Minibinder mutations against a Gluconobacter STAS domain-containing protein

The target is a STAS domain-containing protein from Gluconobacter.

Target sequence: MDVLVLPEMLDTGYAVPFSELLKNEDKGFCLDGSHVARVGGLCFQLMVSAYRTAQQQNASFEIRNASDAMRESLRIMGGDFLLTAGEKA

Starting binder sequence: KLKKFSEEVPEELEEKLEEVAEKYGLSEEEVEEYEAFLEDVLEVWRHADRTGDLEEGEEHLKEMLEIFGGKNEAAADFAEELYKVLLEN

A model of the two together, with the target as the first chain:
């Protein structure tokens, strides 16, 4: 499983390329969030969709090195479960 | 059905936020968090309207509202108000 290093801006401009990268999720994903400064609603939903698909396939979904900004964005939207999914594996 | 873009919608939703904040006694920090969530919701809504992907956008918004609304009673009330304005037009 390769680590996908997320860009600084997870906004609408990244949504299409992000969606394409996530389509190949038969083995799960590991995302590096160390550079993230903003998570928009679309990219949030793409991560939720990937998380749910990984669960259905018994594959992993993990976010590593999430920046403070990424953590805060996810917490506000109710998405803390995305941050803990890989930790309890 | 997802509501079509209108400049009045963001203002109406800000009014709903103020109503919820007063009803539940939200702190200034909590209001700022609800504002941030609203901006994420509006991003998804505007994107769906701009691209014409209304069915996909509706699915994303419903999920965002469900996830956020699961946080507590105030969040559930706010999510319901957003749902009424954006999805029950």
């Amino acid at each position: 499983m390769d680590v996908l290093v997320l860009p600084e801006m997870l906004d609408t401009g990244y949504a299409v390329p992000f969606s394409e990268l996530l389509k190949n999720e038969d083995k799960g994903f590991c995302l590096d969030g160390s550079h993230v400064a903003r998570v928009g609603g679309l990219c949030f939903q793409l991560m939720v969709s990937a998380y749910r698909t990984a669960q259905q396939q018994n594959a992993s979904f993990e976010i590593r090195n999430a920046s403070d900004a990424m953590r805060e964005s996810l917490r506000i939207m109710g998405g803390d479960f995305l941050l803990t999914a890989g930790e309890k594996a | 059905k997802l509501k079509k873009f209108s400049e009045e919608v963001p203002e109406e939703l800000e009014e709903k936020l103020e109503e919820v904040a007063e009803k539940y006694g939200l702190s200034e920090e909590e209001v700022e968090e609800y504002e941030a969530f609203l901006e994420d919701v509006l991003e998804v809504w505007r994107h769906a309207d701009r691209t014409g992907d209304l069915e996909e956008g509706e699915e994303h918004l419903k999920e965002m509202l469900e996830i956020f609304g699961g946080k507590n009673e105030a969040a559930a009330d706010f999510a319901e108000e957003l749902y009424k304005v954006l999805l029950e037009n």

All structures and binding changes here are computational predictions, not measurements.

1. Here's the takeaway for E63D with K71W: predicted binding deteriorates sharply. In the starting design, the first baseline, binder Glu63 forms a salt bridge with target Arg52 and lies against Gln45 and Val48. Binder Lys71 hydrogen-bonds to the target backbone at Arg75 and Ile76. The candidate cannot be placed reliably on the target, so neither the shorter acid nor the bulky tryptophan can be singled out. The baseline stays.

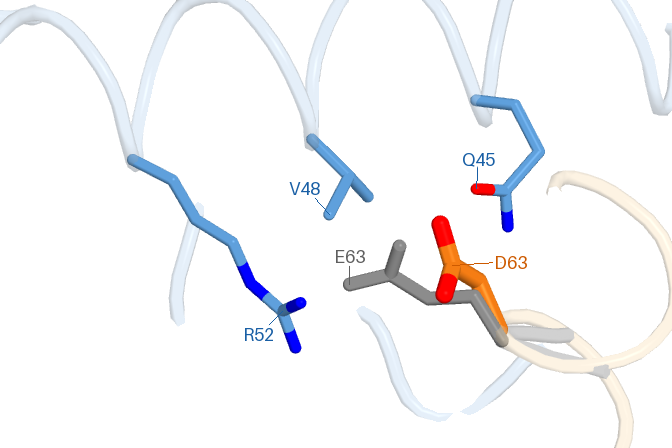
E63D overlaid on the baseline pose, with the old side chain in gray, the new one in orange and target Gln45, Val48 and Arg52 in blue. Here and below, any dashes link polar atoms that lie close in one sampled model; only those that persist from model to model count as bonds in the text.

2. Following H60F and E63L, the binder is predicted to bind far more weakly. Binder His60 and Glu63 both rest against target Gln45 in the baseline. Their replacements are nonpolar, and leucine cannot pair with the charge of target Arg52. That loss may matter, but no dependable binding arrangement emerges to show new contacts. Neither mutation is kept.

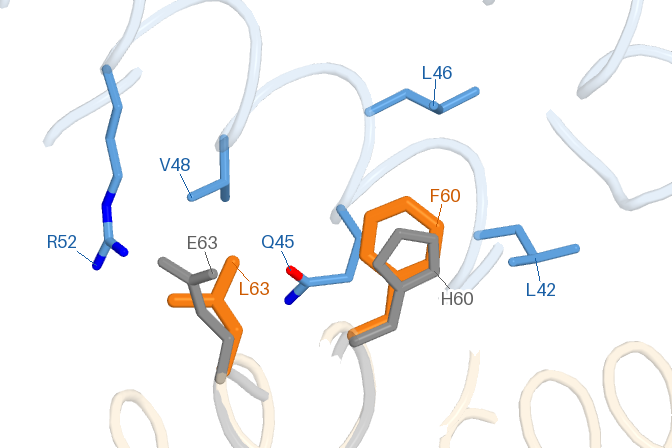
H60F and E63L overlaid on the baseline pose, beside target Leu42, Gln45, Leu46, Val48 and Arg52.

3. The outcome of M64Q with K71D is a large loss of predicted binding. Binder Met64, which sits against target Gln45, turns polar. Binder Lys71 becomes a short acid whose side chain cannot donate hydrogen bonds to the target backbone at Arg75 and Ile76. Either change could be costly, and the candidate's position is too uncertain to tell which. Both are dropped.

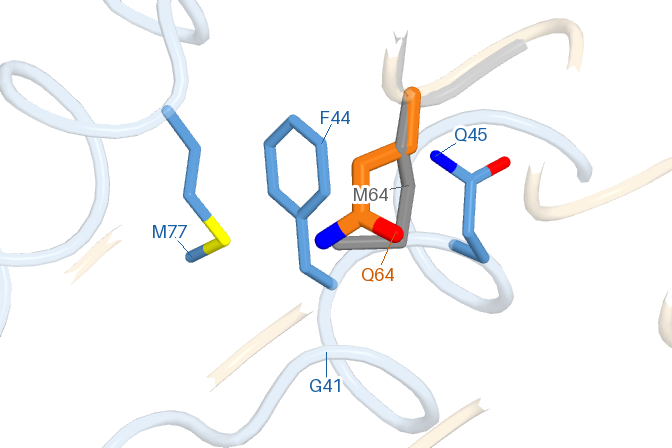
M64Q overlaid on the baseline pose, with target Gly41, Phe44, Gln45 and Met77.

4. The takeaway for A36I with H47W is that predicted binding improves. Both positions lie on binder helix 2 and keep their partners, with Ile36 against target Ile76 and Trp47 against target Leu42. The larger side chains plausibly bury more of these hydrophobic residues, although their separate contributions are unknown. Binder Phe68 also gains contact with target Met77. This candidate becomes the baseline.

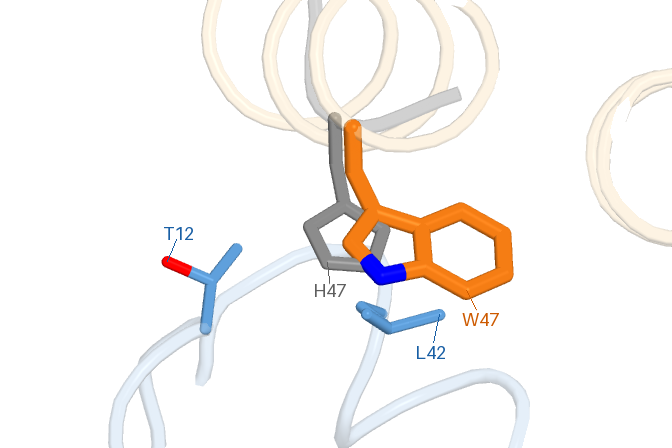
H47W beside target Thr12 and Leu42.

5. Following R50E and H60F, the binder is expected to bind about as strongly as before. Binder Arg50 only grazes target Thr12, and Glu50 has no lasting contact. On binder helix 3, Phe60 keeps the histidine's contact with target Gln45 and also reaches Leu42 and Leu46. Binder Glu43 trades packing against target Thr12 for a hydrogen bond. The added hydrophobic contact brings no clear net benefit, and the baseline stands.

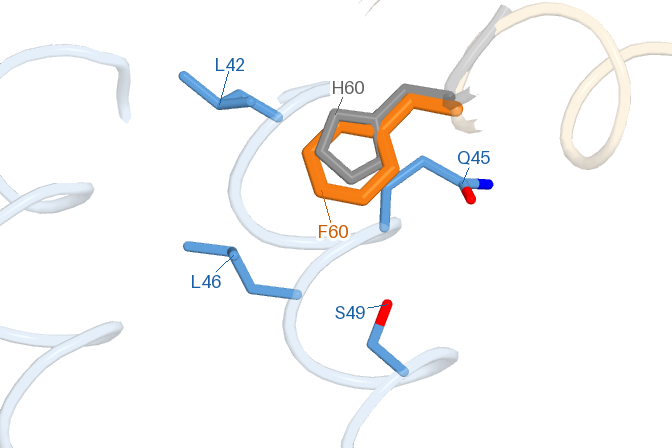
H60F among target Leu42, Gln45, Leu46 and Ser49.

6. The outcome of E33D with W45L is no real change in modelled binding. Like the glutamate before it, binder Asp33 forms a salt bridge with target Arg75, touches Ile76 and sits near the like-charged Glu72. Binder position 45 makes no consistent target contact as either tryptophan or leucine. Binder Lys71 loses its hydrogen bond to the backbone of target Ile76, apparently at little cost. Neither mutation is carried forward.

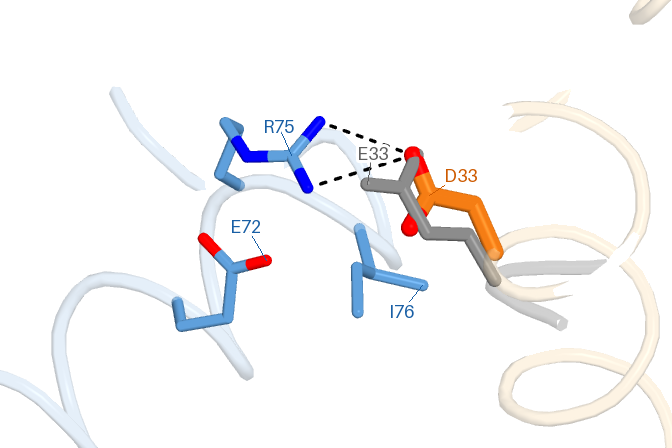
E33D with target Glu72, Arg75 and Ile76.

7. Here's the takeaway for R50S with E63Y: computed binding deteriorates severely. Binder Arg50 is marginal to the interface, so suspicion falls mainly on position 63, where a bulky neutral ring replaces the acid paired with target Arg52. This remains an inference, since the mutations arrive together and the candidate has no trustworthy placement. The baseline is unchanged.

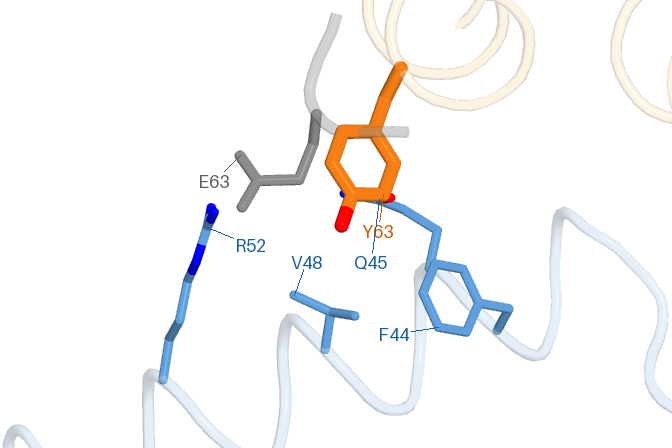
E63Y near target Phe44, Gln45, Val48 and Arg52.

8. Following F37Y and D40N, the binder is predicted to bind more strongly. Binder Tyr37 rests on target Met77 as the phenylalanine did. Binder Asn40 exchanges the aspartate's salt bridge with target Arg38 for a hydrogen bond, stays against Gly41 and Met77, and adds Gly40. A neutral amide may be easier to bury there than a charge, though the tyrosine could also contribute. Elsewhere, binder Glu63 gains a hydrogen bond to target Gln45, while binder Lys71 loses its bond to the backbone of target Ile76. Both mutations join A36I and H47W in the baseline.

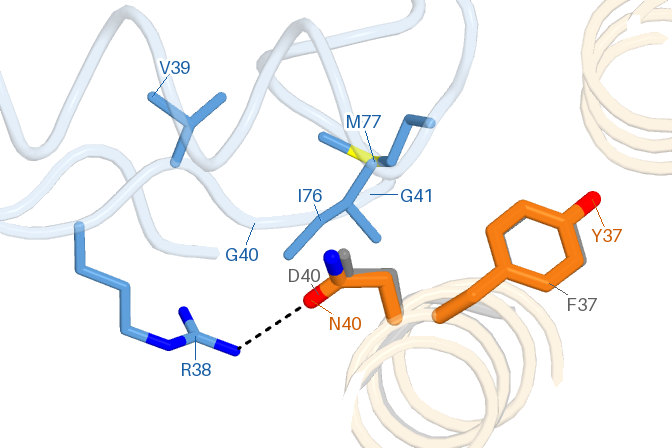
D40N and F37Y with target Arg38, Val39, Gly40, Gly41, Ile76 and Met77.

9. The outcome of E33D with E63L is a loss of predicted binding. Binder Asp33 preserves the contacts of Glu33. Binder Leu63 lies against target Val48 and Arg52 but gives up the salt bridge to Arg52 and the hydrogen bond to Gln45. Since E33D is tolerated in candidate 6, these missing polar interactions are the likelier cause. The candidate is set aside.

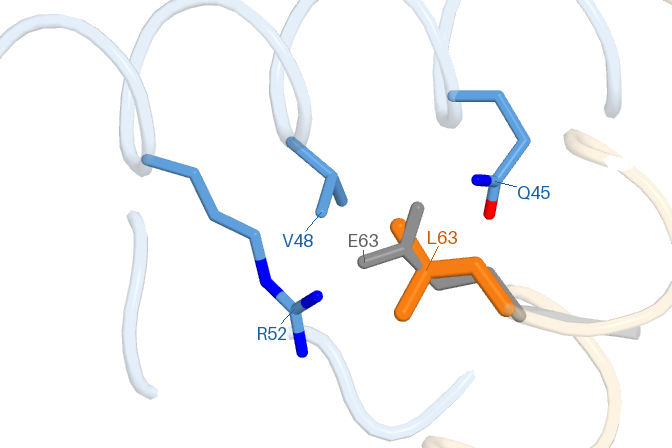
E63L facing target Gln45, Val48 and Arg52.

10. For H60F with E63L, now made on the current baseline, the takeaway is that modelled binding deteriorates. Binder Phe60 adds target Leu46 to the histidine's contacts with Leu42 and Gln45. Binder Leu63 again forfeits the polar bonds to target Gln45 and Arg52, and binder Glu43 loses its packing with target Thr12. Extra hydrophobic contact seems not to make up for the missing acid. Neither mutation is kept.

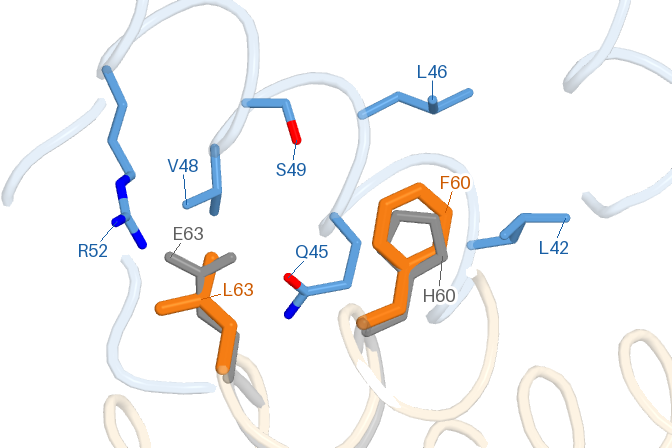
E63L and H60F with target Leu42, Gln45, Leu46, Val48, Ser49 and Arg52.

11. Following E29K and E33D, predicted binding is about as strong as before. Binder Glu29 has no stable partner on the target, whereas Lys29 forms a salt bridge with target Glu72 and also approaches the positive Arg75. Attraction and repulsion may roughly cancel over this patch of mixed charge. Binder Asp33 again keeps the glutamate's contacts. The baseline stays.

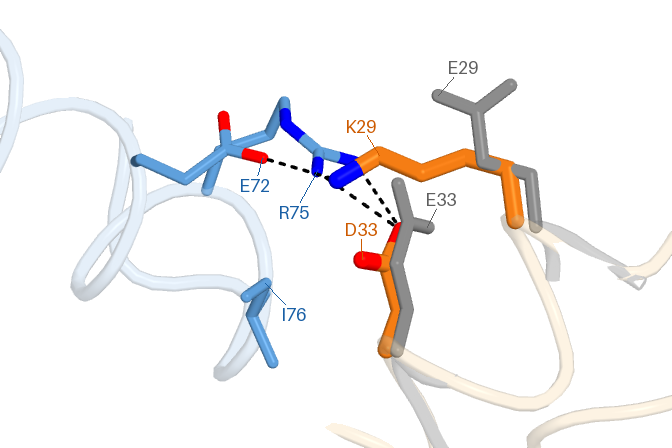
E33D and E29K beside target Glu72, Arg75 and Ile76.

12. The outcome of N40Y with F68V is a large loss of computed binding. Binder Tyr40 leaves the target loop at Arg38 and Gly40, along with neighboring Gly41, and instead hydrogen-bonds to Ser73 and leans on Ile76 and Met77. The ring is probably too large for the asparagine's site. Binder Val68 only brushes target Ile76 and Met77, where Phe68 sat against Met77. Binder Glu43 also loses target Gly40 and its backbone bond to Leu42, and binder Ile67 loses target Phe81, suggesting wider disruption. Both mutations are discarded.

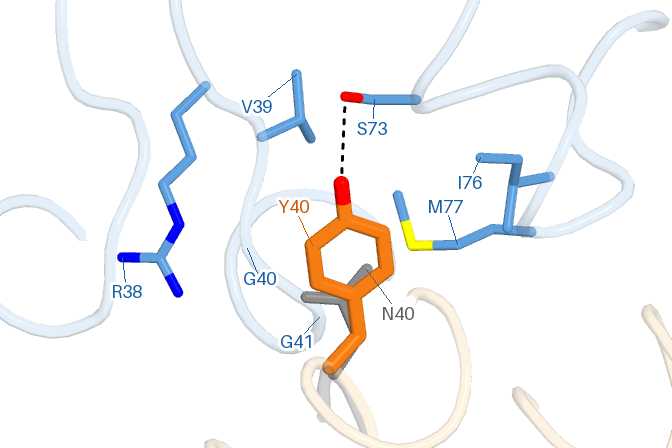
N40Y with target Arg38, Gly40, Gly41, Ser73, Ile76 and Met77.

13. Here's the takeaway for E33W with H60S: predicted binding weakens. Binder Trp33 still touches target Ile76 but cannot form the salt bridge with Arg75. Binder Ser60 scarcely reaches target Gln45 and loses the histidine's contact with Leu42. Binder Met64 also parts from target Gly41, and binder Glu43 switches from packing to hydrogen bonding at target Thr12. The lost charge pair, the reduced packing or both could be responsible. The baseline is retained.

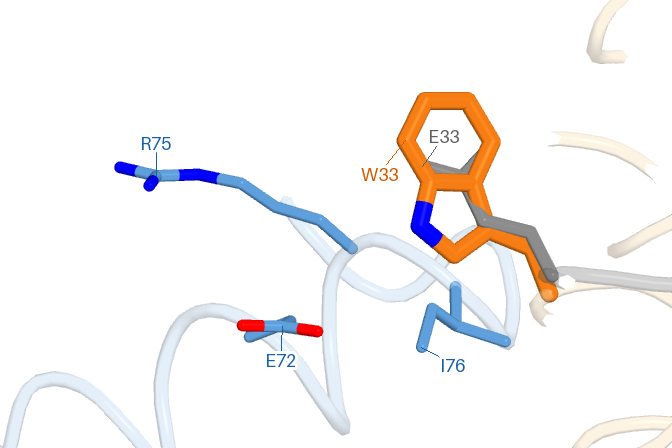
E33W near target Glu72, Arg75 and Ile76.

14. Following N40S and E63R, the binder is expected to bind more weakly. The small Ser40 on the binder loses the hydrogen bond to target Arg38 and only skims Val39, Gly41 and Met77. Binder Arg63 lies along target Gln45, Val48 and Arg52 and gains a hydrogen bond to Ser49, but it replaces the salt bridge with a positive charge close to Arg52. Both mutations have plausible costs, and neither is carried forward.

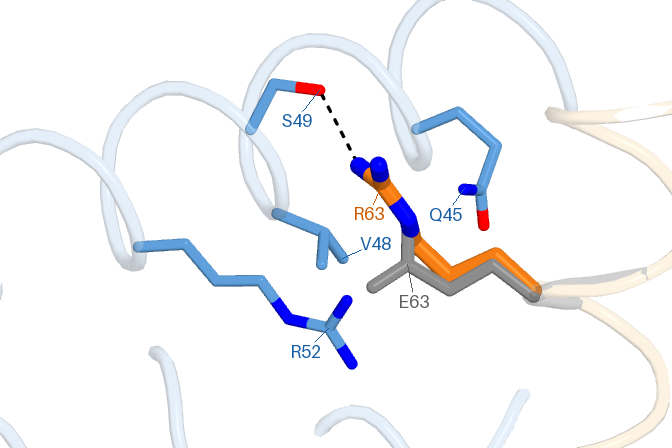
E63R among target Gln45, Val48, Ser49 and Arg52.

15. The outcome of E33D with E63D is no real change in predicted binding. Binder Asp33 keeps the existing contacts. Binder Asp63 no longer packs against target Arg52 but retains the salt bridge and the hydrogen bond to Gln45, suggesting that charge matters more than length here. This also casts suspicion on K71W in candidate 1, although that candidate has a different baseline. The current baseline stands.

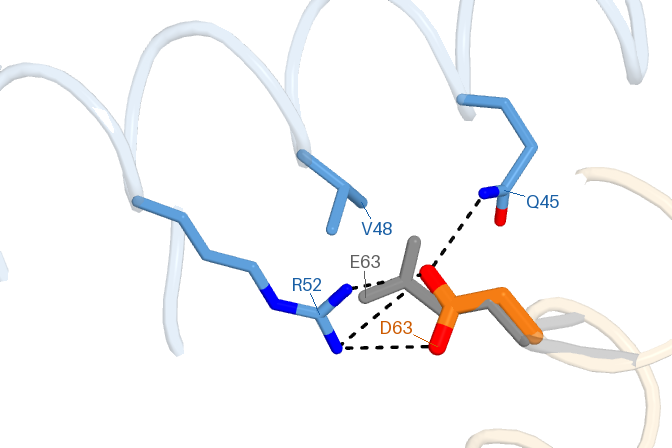
E63D beside target Gln45, Val48 and Arg52.

16. The takeaway for E43K with F68V is that modelled binding deteriorates sharply. In the baseline, binder Glu43 forms a salt bridge with target Arg38 and hydrogen-bonds to the backbone of Gly41 and Leu42. Exposed amides at the start of a helix suit a carboxylate, whereas lysine cannot accept their hydrogen bonds and would face a like charge. No reliable complex is predicted. F68V, which shrinks a side chain contacting target Met77, also appears in candidate 12, so the charge reversal cannot take sole blame. Both are dropped.

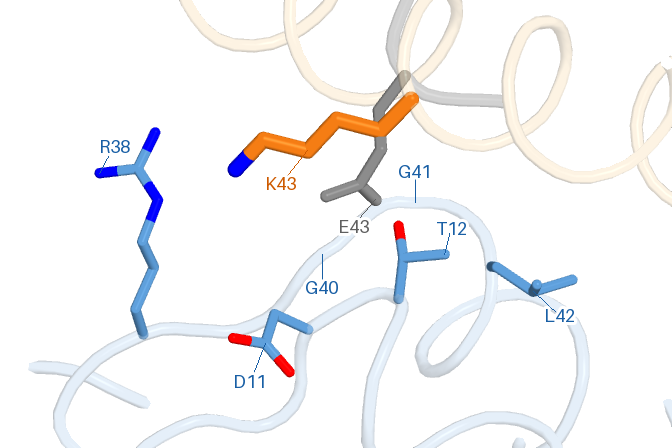
E43K with target Asp11, Thr12, Arg38, Gly40, Gly41 and Leu42.

17. Following W47F and M64N, the binder is predicted to bind more weakly. Binder Phe47 keeps contact with target Leu42 and adds Thr12. Binder Met64 fits against target Gly41 and Gln45, whereas the shorter, polar Asn64 hardly reaches them or Phe44. Binder Glu43 also loses its packing with target Thr12 and Gly40 and its backbone bond to Leu42. A poorly filled site at binder position 64 is a plausible cause, though the smaller ring at 47 may contribute. Neither mutation is kept.

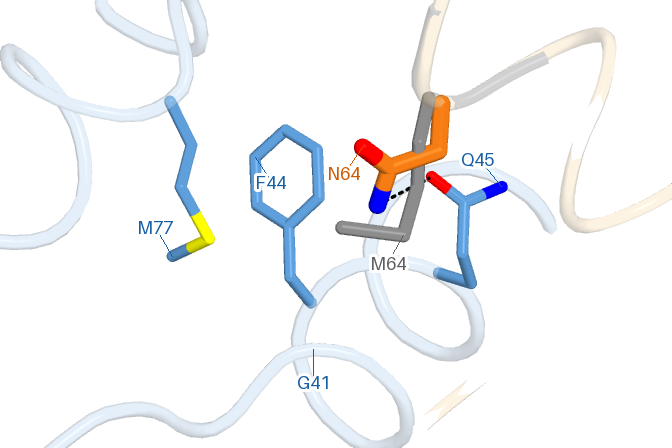
M64N near target Gly41, Phe44, Gln45 and Met77.

The best design overall is candidate 8, carrying A36I, F37Y, D40N and H47W. Its predicted binding is far better than that of the starting design, and its interface is modelled with confidence.

Final binder sequence: KLKKFSEEVPEELEEKLEEVAEKYGLSEEEVEEYEIYLENVLEVWRWADRTGDLEEGEEHLKEMLEIFGGKNEAAADFAEELYKVLLEN

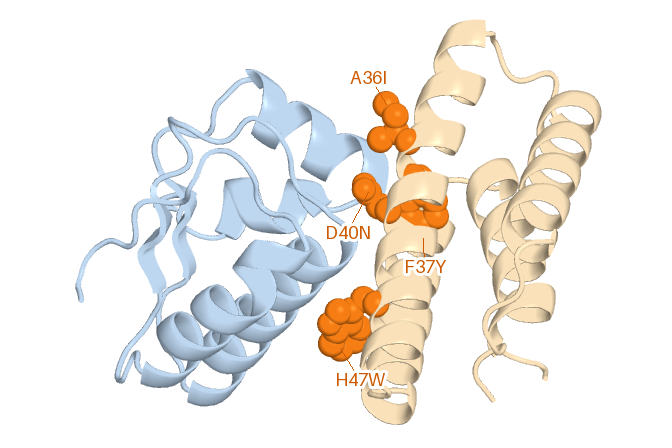
The whole final complex, with the target in pale blue, the binder in pale orange and the side chains changed by A36I, F37Y, D40N and H47W as orange spheres.

Against this target, the predictions favor substantial hydrophobic side chains combined with well-placed polar groups. On binder helix 2, Ile36 covers target Ile76, Tyr37 meets target Met77, and Val44 and Trp47 cover target Leu42. The target stretch from Arg38 to Leu42 appears to suit a compact amide at binder position 40 and an acid at 43. Because the gains come in pairs, these individual preferences are inferred.

On binder helix 3, the predictions favor an acid at 63 facing target Gln45 and Arg52, with aspartate tolerated in the final background. They also favor a ring at binder position 60, either histidine or phenylalanine, and keeping the hydrophobic bulk of binder Met64, Ile67 and Phe68. Binder Lys71 supplies a hydrogen bond to the backbone of target Arg75, while either acid at binder position 33 pairs with that arginine's side chain.

The changes to avoid, judging from candidates with weaker predicted binding, are neutral or positive residues at binder position 63, charge reversal at 43, much larger or smaller residues at 40, shrinking 60, 64 or 68, and replacing Lys71 with tryptophan or aspartate.